The target was an antibiotic biosynthesis monooxygenase family protein from Nocardiopsis.

Target sequence: MLTLIITFTVTGDPDAFVEAQSAVIAHASGFPGFGGSQLHRSLTDPNTYVEVVEWADADAHRAAVADPDFRLRLGEMARHVTASSDRFEPIGAH

Starting nanobody (VHH), numbered sequentially along the chain: DVQLQESGGGLVQAGGSLRLSCAASGSILSFFYMGWWRQAPGKEREFVARILNDGSTYLADSVKGRFTISIDSAENTLALQMNRLKPEDTAVYYCFAINELFYWGQGTQVTVSS

Computed backbone of the complex, before any changes:
């Protein structure tokens, strides 16, 4: 299981960002190993969002990002935000 | 992991030129999207320019005709050539790149005096 955590800071219209991000996730959901996504909006900064995305493994994520249409949608979303991200693995269960 | 580092900023007179570089710890050609953003004091970061791995470019209207974005494969860098600089171009300039993750550099200061 691979977990992506992405922090977005919107640099313009938040609705345009949410629409573009929704298009990225809709496209991602058609790839093998996609495990779902949850987008969160900050309660204290209306321009800050956090997305948690699950992939079966690093190979599944890498294969999806290699797709030209996926890359196109990532590039379009990136026009609306500054973003930072990292990869995580689950280390605890309850 | 991958690190991006900007260089080439400084103080320049209006009408002058600067060339910014962004070096990557890995191959710059591993990114499918590379670009420059800038942030002036008290303002949001704004898009400046980007280049895709197919060589296609896009520049913000405010810099079209003055700035050029390119990849230097031999030096393993992303470059931003900034000509006919204006005081309004004063900002911290950030390198940005995408492969599997999103990467930012630490920024380099550009100051254009009138």
């Amino acid at each position: 299981m691979l977990t992506l955590i992405i922090t977005f800071t919107v640099t313009g219209d938040p609705d345009a960002f949410v629409e573009a991000q929704s298009a990225v996730i809709a496209h991602a959901s058609g790839f093998p190993g996609f495990g779902g996504s949850q987008l969160h909006r900050s309660l204290t900064d209306p321009n800050t969002y956090v997305e948690v995305v699950e992939w079966a493994d690093a190979d599944a994520h890498r294969a999806a990002v290699a797709d030209p249409d996926f890359r196109l949608r990532l590039g379009e979303m990136a026009r609306h935000v500054t973003a930072s991200s990292d990869r995580f693995e689950p280390i605890g269960a309850h | 992991d991958v690190q991006l580092q900007e260089s080439g900023g400084g103080l320049v007179q209006a009408g002058g030129s600067l060339r910014l570089s962004c070096a990557a710890s890995g191959s710059i050609l591993s990114f499918f999207y590379m670009g420059w953003w800038r942030q002036a004091p008290g303002k949001e970061r704004e898009f400046v320019a980007r280049i895709l791995n197919d060589g296609s470019t896009y520049l913000a209207d405010s810099v079209k005709g003055r700035f050029t974005i390119s990849i230097d494969s031999a030096e393993n860098t992303l470059a931003l050539q900034m000509n006919r600089l204006k005081p309004e171009d004063t900002a911290v300039y950030y390198c940005f790149a995408i492969n599997e993750l999103f990467y930012w550099g630490q920024g380099t200061q550009v100051t254009v005096s009138s």

All structures and changes in binding were computed predictions, not measurements.

## Design 1: position 98

The first swap was isoleucine 98 to phenylalanine, in the binder's CDR3 loop, where Ile98 had grazed target Ala78. Predicted affinity fell sharply relative to the parent, meaning the best design so far, here the starting nanobody. No reliable binding pose emerged, perhaps because the ring was too bulky for the space.

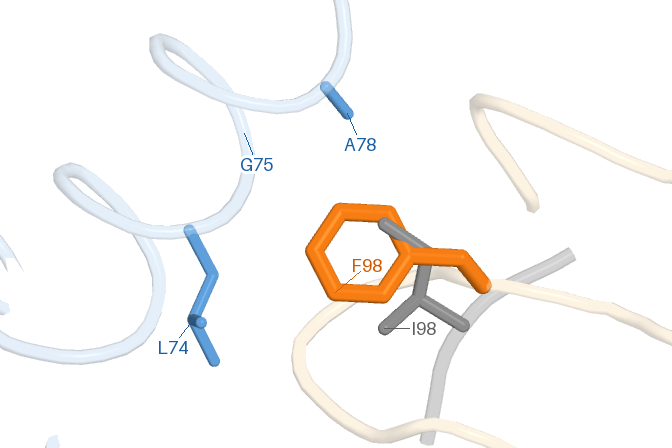
Isoleucine 98 to phenylalanine is shown with the old side chain gray, the new one orange, and target Leu74, Gly75 and Ala78 blue. In every panel, a dashed line is a polar contact in that particular model; the text goes by what most predictions agree on, which may be fewer bonds.

## Design 2: position 54

Aspartate 54 to serine altered a CDR2 residue with no stable target contact. The swap likely left complex formation about the same and was not kept. Serine made no lasting contact either, suggesting that this position lay outside the interface.

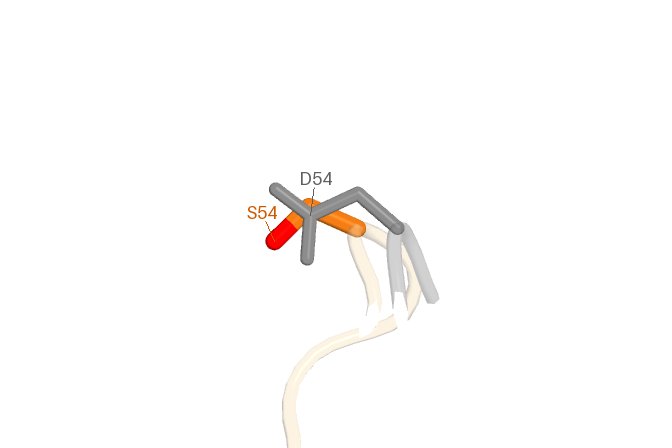
Aspartate 54 to serine is shown with no target residue near enough to draw.

## Design 3: positions 34, 58 and 99

This design combined methionine 34 to leucine in CDR1, tyrosine 58 to aspartate in CDR2 and asparagine 99 to serine in CDR3. Met34 had made no stable contact, while Tyr58 had brushed target Arg79 and Asn99 target Val65. In the prediction, the variant looked like a better binder, and it became the parent.

Asp58 formed a salt bridge with target Arg79, whereas contacts at the other two positions were unchanged. The charge pair was a plausible contributor, although the three swaps could not be separated here.

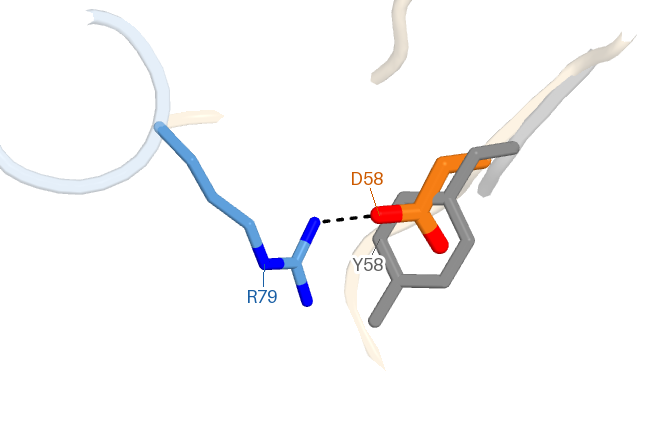
Tyrosine 58 to aspartate appears beside target Arg79.

## Design 4: positions 33, 58 and 99

Tyrosine 33 to glutamate, in CDR1, came with two reversions, aspartate 58 to tyrosine and serine 99 to asparagine. Tyr33 had rested against target Gly75 and Ala78, Asp58 had paired with target Arg79, and Ser99 had grazed target Val65. The combination was a predicted loss for binding and was dropped.

The binder shifted, with Glu33 forming a salt bridge to target Arg71 and Phe32 reaching target Arg62 and Ala66. The new contacts apparently could not offset the losses, which included the bridges from binder position 58 to target Arg79 and from binder Glu100 to target Arg87.

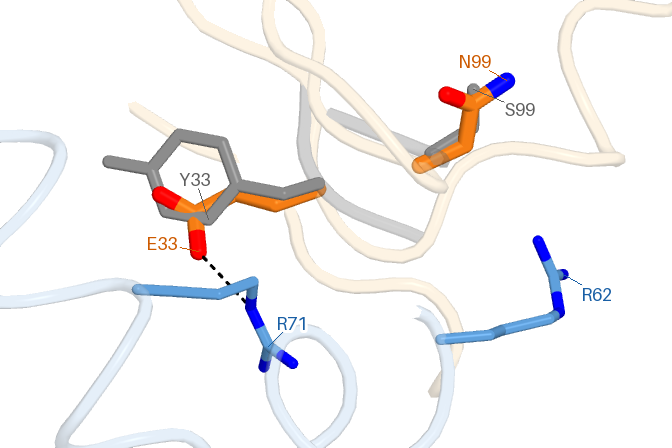
Tyrosine 33 to glutamate and serine 99 to asparagine appear with target Arg62 and Arg71, the old binder overlaid on the new pose.

## Design 5: position 103

Tyrosine 103 to glycine removed a CDR3 side chain that had no consistent target contact. With glycine in place, the modelled binder badly underperformed the parent and could not be placed with confidence. Contacts did not explain this; the tyrosine may have supported the loop's shape, or glycine may have made it too flexible.

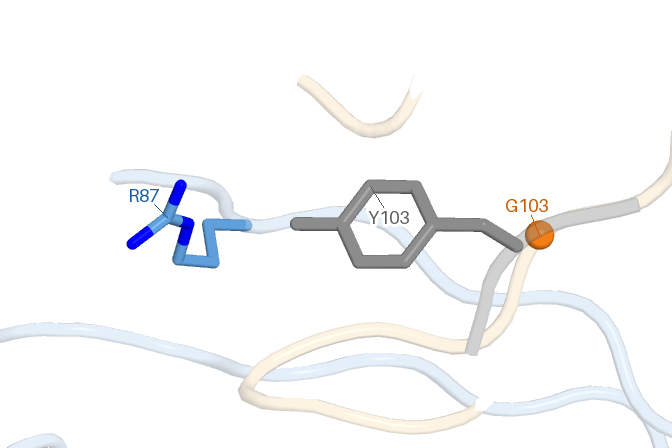
Tyrosine 103 to glycine is drawn with target Arg87.

## Design 6: positions 32, 33 and 102

The swaps were phenylalanine 32 to glutamine, tyrosine 33 to serine and phenylalanine 102 to tyrosine. In CDR1, Phe32 had lain against target Arg71 and Leu74, and Tyr33 against target Gly75 and Ala78. In CDR3, Phe102 had contacted target Ile6 and Ala83, with a backbone hydrogen bond to target Ser85.

Computationally, this binder bound far less favorably than the parent and had no dependable pose. All three swaps made largely nonpolar contacts more polar, a possible cause, but none could be singled out.

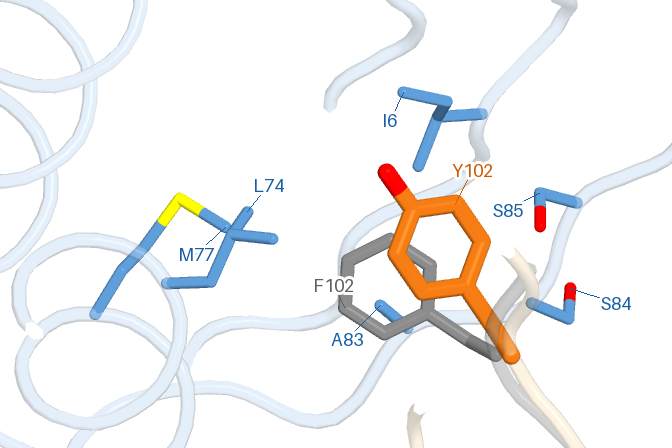
Phenylalanine 102 to tyrosine is overlaid on the parent's pose near target Ile6, Met77, Ala83 and Ser85.

## Design 7: position 33

Tyrosine 33 to phenylalanine removed the hydroxyl from the ring lying on target Gly75 and Ala78. Predicted affinity held, and the parent was retained. Phe33 kept the same contacts, so the hydroxyl seemed dispensable. Binder Arg50 also engaged target Gly75, Glu76 and Arg79, without evident net benefit.

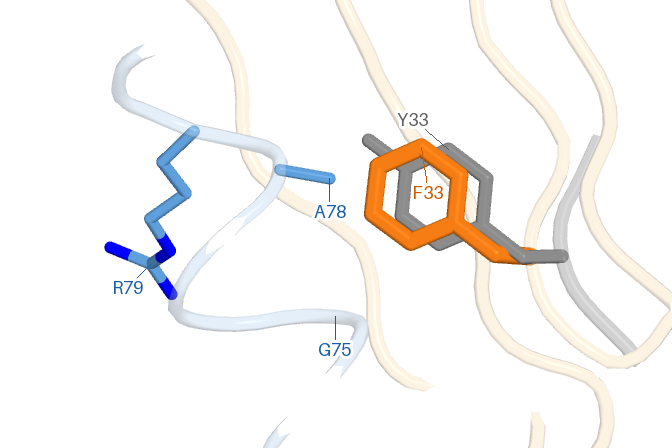
Tyrosine 33 to phenylalanine appears with target Gly75, Ala78 and Arg79.

## Design 8: position 100

Glutamate 100 to asparagine replaced a CDR3 residue that had formed salt bridges with target Arg62 and Arg87. The swap likely disfavored complex formation and was set aside. The bridges gave way to a backbone hydrogen bond with target His61, and binder Leu101 lost its packing against target Ser85. A shorter, neutral side chain was probably a poor partner for the positively charged arginines.

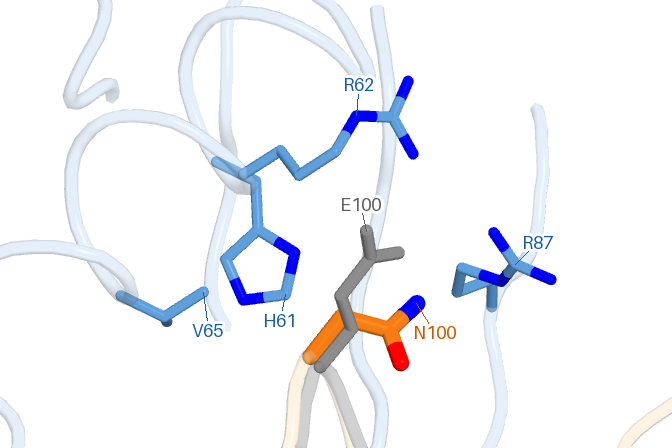
Glutamate 100 to asparagine is shown among target His61, Arg62, Val65 and Arg87.

## Design 9: position 102

Phenylalanine 102 to isoleucine changed the side chain seated against target Ile6 and Ala83. The modelled variant looked like a much worse binder than the parent, and its placement was uncertain. Hydrophobicity alone seemed insufficient, as a branched side chain could not reproduce the ring's reach and flat face.

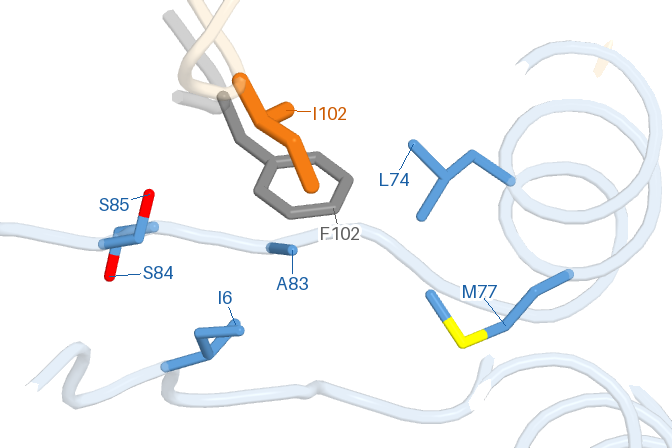
Phenylalanine 102 to isoleucine is drawn near target Ile6, Met77, Ala83 and Ser85.

## Design 10: positions 32, 54 and 98

Phenylalanine 32 to leucine was combined with aspartate 54 to glycine and isoleucine 98 to leucine. Phe32 had touched target Arg71 and Leu74, Asp54 had lacked a stable partner, and Ile98 had skimmed target Ala78. The set was a large predicted loss for binding, with no trustworthy pose. Altered packing or a looser CDR2 could have been responsible.

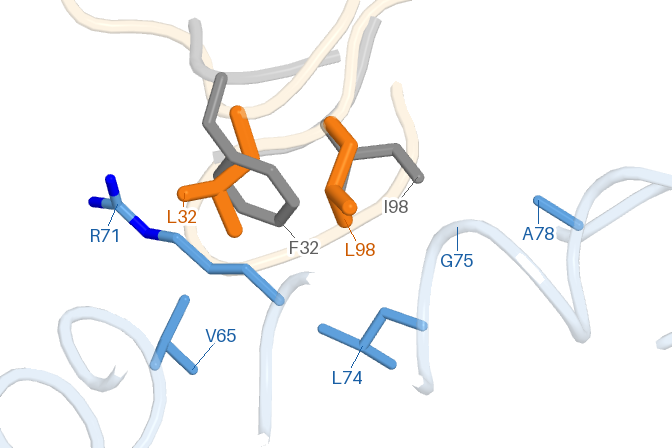
Phenylalanine 32 to leucine and isoleucine 98 to leucine are overlaid on the parent's pose near target Arg71, Leu74 and Ala78.

## Design 11: positions 32, 58 and 100

Next came phenylalanine 32 to alanine, aspartate 58 to valine and glutamate 100 to tyrosine. The old ring had contacted target Arg71 and Leu74, while the acids had bridged to target Arg79, Arg62 and Arg87. With these swaps, the binder was predicted to fall far short of the parent, and no clear pose formed. Losing packing and charge pairing together was probably too costly.

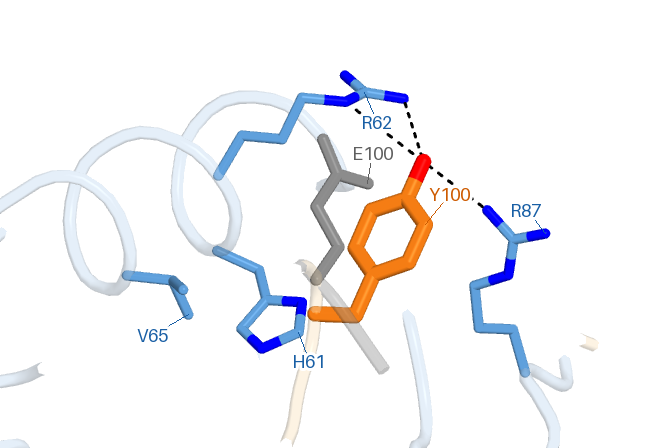
Glutamate 100 to tyrosine appears with target His61, Arg62, Val65 and Arg87.

## Design 12: position 33

Tyrosine 33 to glutamine replaced the ring over target Gly75 and Ala78 with a flexible amide. Computationally, the binder bound much less favorably than the parent, and its position was unresolved. Since phenylalanine had been tolerated, these small helix residues seemed to offer a surface best covered by an aromatic ring.

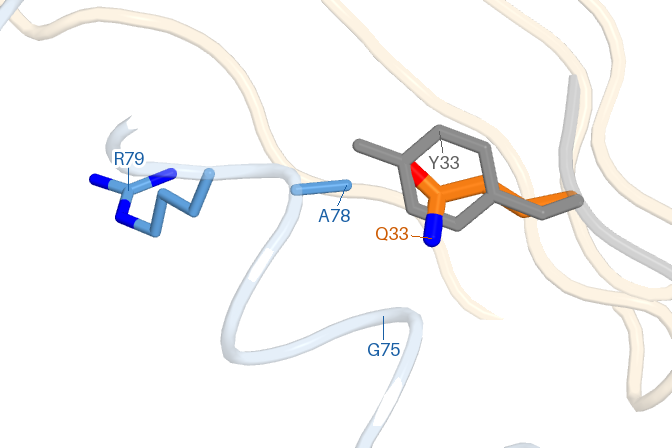
Tyrosine 33 to glutamine is overlaid on the parent's pose beside target Gly75, Ala78 and Arg79.

## Design 13: position 56

Serine 56 to aspartate changed a CDR2 residue without a steady target partner. Predicted affinity rose, and this design became the parent. Asp56 had no steady partner either, so contacts left the gain unexplained. Longer-range attraction to the target's arginines was one possibility.

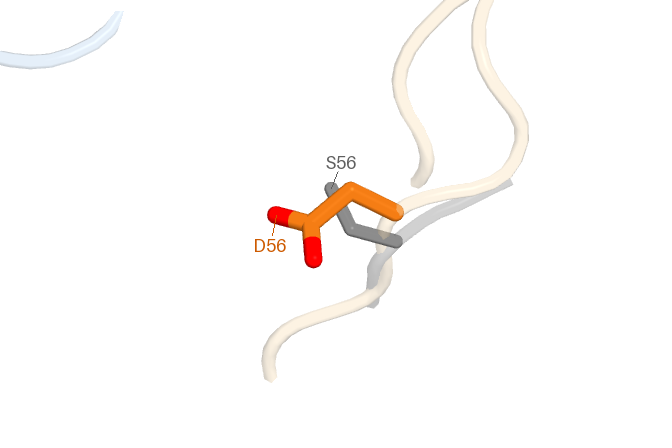
Serine 56 to aspartate is shown with no target residue within drawing distance.

## Design 14: position 58

Aspartate 58 to asparagine neutralized the binder's salt-bridge partner for target Arg79. The swap likely disfavored complex formation, so aspartate stayed. Asn58 still made a hydrogen bond to that arginine, but binder Phe47 no longer lay against it. Because the two side chains were similar in size, the comparison pointed to the value of the charge.

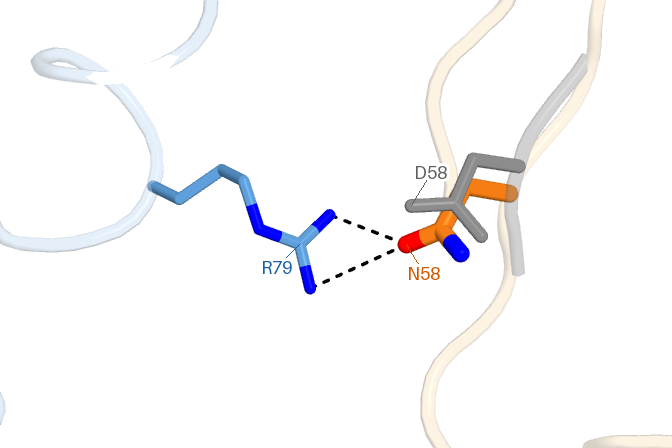
Aspartate 58 to asparagine appears beside target Arg79.

## Design 15: position 32

Phenylalanine 32 to aspartate put an acid where the ring had met target Arg71 and Leu74. The variant looked like a far worse binder than the parent in the prediction. Asp32 formed a salt bridge with target Arg71, but the pose moved: binder Tyr33 left target Gly75, and framework Trp37 left target Thr11 and Thr82. A new charge pair apparently could not replace the ring's packing.

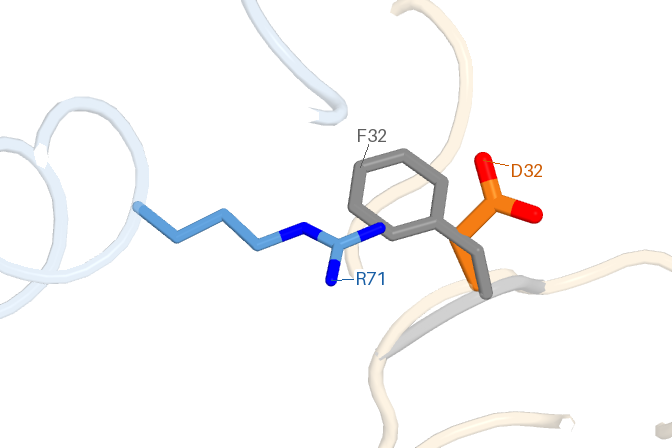
Phenylalanine 32 to aspartate is drawn with target Arg71, the old binder overlaid on the new pose.

## Design 16: positions 32, 100 and 101

This design carried phenylalanine 32 to arginine, glutamate 100 to glutamine and leucine 101 to alanine. Phe32 had contacted target Arg71 and Leu74, Glu100 had paired with target Arg62 and Arg87, and Leu101 had lain along target Ser85, Asp86 and Arg87.

Together they were a severe predicted loss for binding, leaving no convincing pose. Reduced packing and a more positive binder facing arginines were both plausible causes.

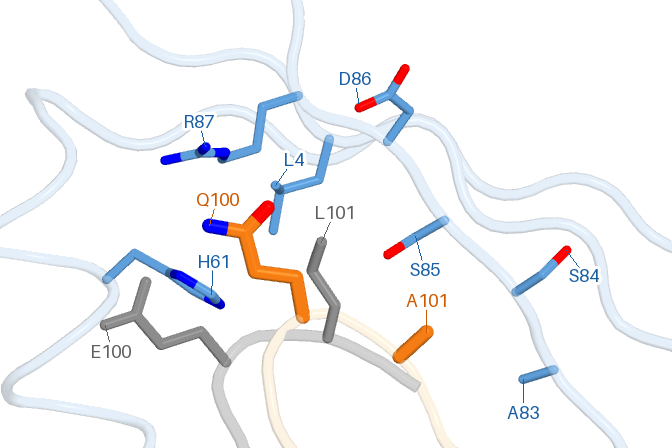
Glutamate 100 to glutamine and leucine 101 to alanine appear near target His61, Ser85, Asp86 and Arg87.

## Design 17: position 102

Phenylalanine 102 to leucine again replaced the ring against target Ile6 and Ala83. With leucine in place, the modelled binder greatly underperformed the parent and lacked a reliable pose. Leucine and isoleucine branch differently yet fared alike, suggesting that the missing ring was the problem.

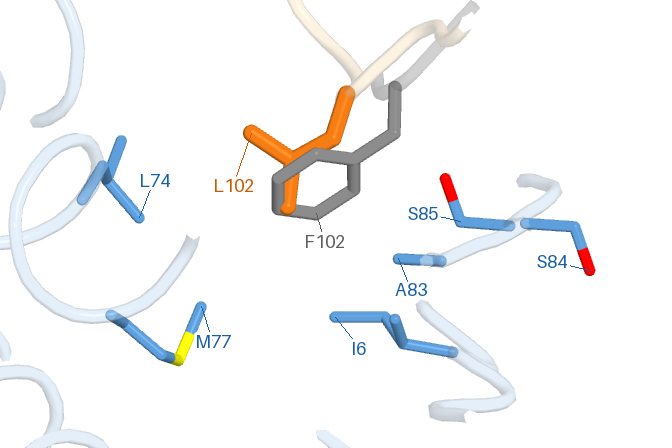
Phenylalanine 102 to leucine is shown near target Ile6, Met77, Ala83 and Ser85.

## Design 18: position 32

Phenylalanine 32 to methionine exchanged the ring on target Arg71 and Leu74 for a flexible nonpolar chain. Computed binding was far less favorable than the parent's, and the binder could not be confidently positioned. This site, too, seemed to need a rigid, flat side chain.

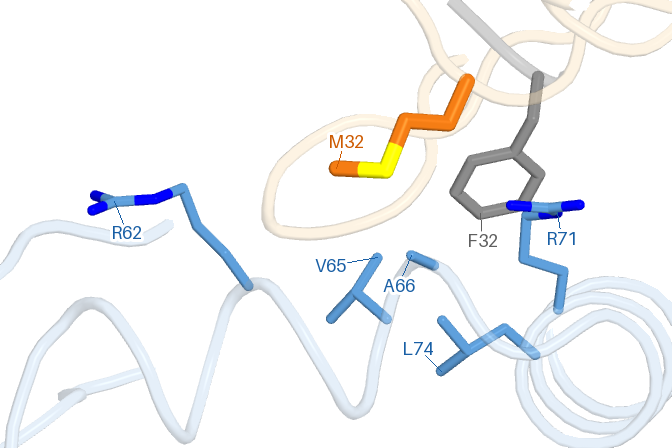
Phenylalanine 32 to methionine appears among target Arg62, Val65, Arg71 and Leu74.

## Design 19: position 96

Phenylalanine 96 to isoleucine changed a residue at the base of CDR3 that had lightly touched target Ala78 and Ala83. Predicted affinity rose over the parent's, and the swap was kept.

Ile96 made no stable target contact, but the binder's framework gained hydrogen bonds, from Glu44 to target Thr11 and from Arg45 to target Thr11 and Thr82. The smaller side chain may have let the framework settle closer.

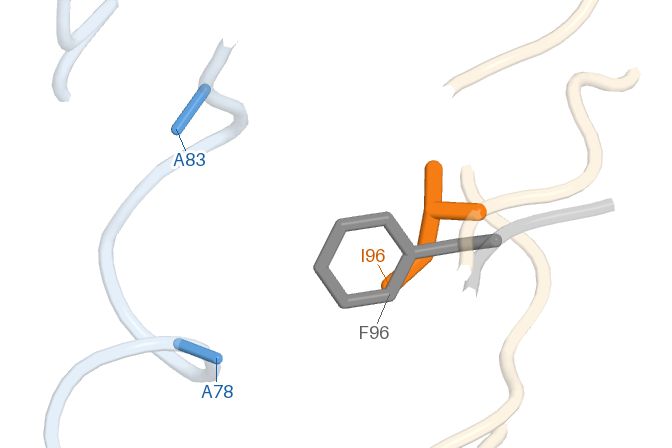
Phenylalanine 96 to isoleucine is drawn with target Ala78 and Ala83.

## The final design and its lessons

Design 19 was the best overall, carrying methionine 34 to leucine, serine 56 to aspartate, tyrosine 58 to aspartate, phenylalanine 96 to isoleucine and asparagine 99 to serine. Its predicted binding was far better than the starting nanobody's, with moderate confidence in the interface.

Final sequence: DVQLQESGGGLVQAGGSLRLSCAASGSILSFFYLGWWRQAPGKEREFVARILNDGDTDLADSVKGRFTISIDSAENTLALQMNRLKPEDTAVYYCIAISELFYWGQGTQVTVSS

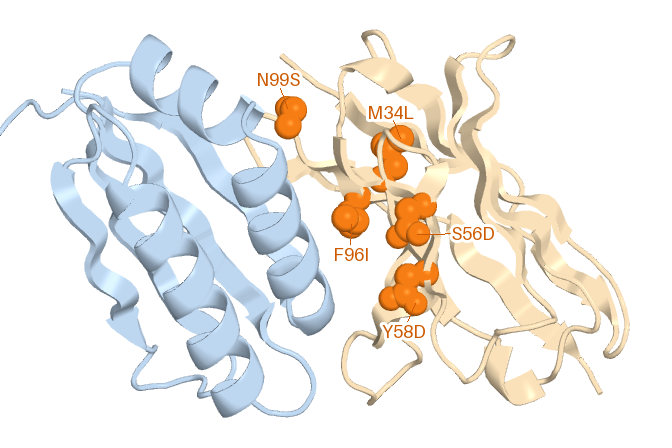
The final complex shows the target in pale blue and the binder in pale orange, with side chains changed from the start as orange spheres.

The predictions favored aromatic rings at three binder positions: phenylalanine at 32 against target Arg71 and Leu74, tyrosine or phenylalanine at 33 over target Gly75 and Ala78, and phenylalanine at 102 against target Ile6, Met77 and Ala83. Binder Leu101 and the backbone at 102 engaged the target strand around Ser85. Framework Trp37, Glu44, Arg45 and Phe47 completed the interface but were never varied.

They also favored acids facing the target's arginines, with binder Asp58 at Arg79 and binder Glu100 at Arg62 and Arg87. Aspartate at 56 and isoleucine at 96 helped without stable contacts of their own.

The changes to avoid, on these predictions, were neutralizing the paired acids and replacing the rings at 32, 33 or 102 with nonaromatic side chains, even when a new salt bridge resulted. Phenylalanine at 98 and glycine at 103 were also strongly disfavored, although the original residues had made little or no contact with the target.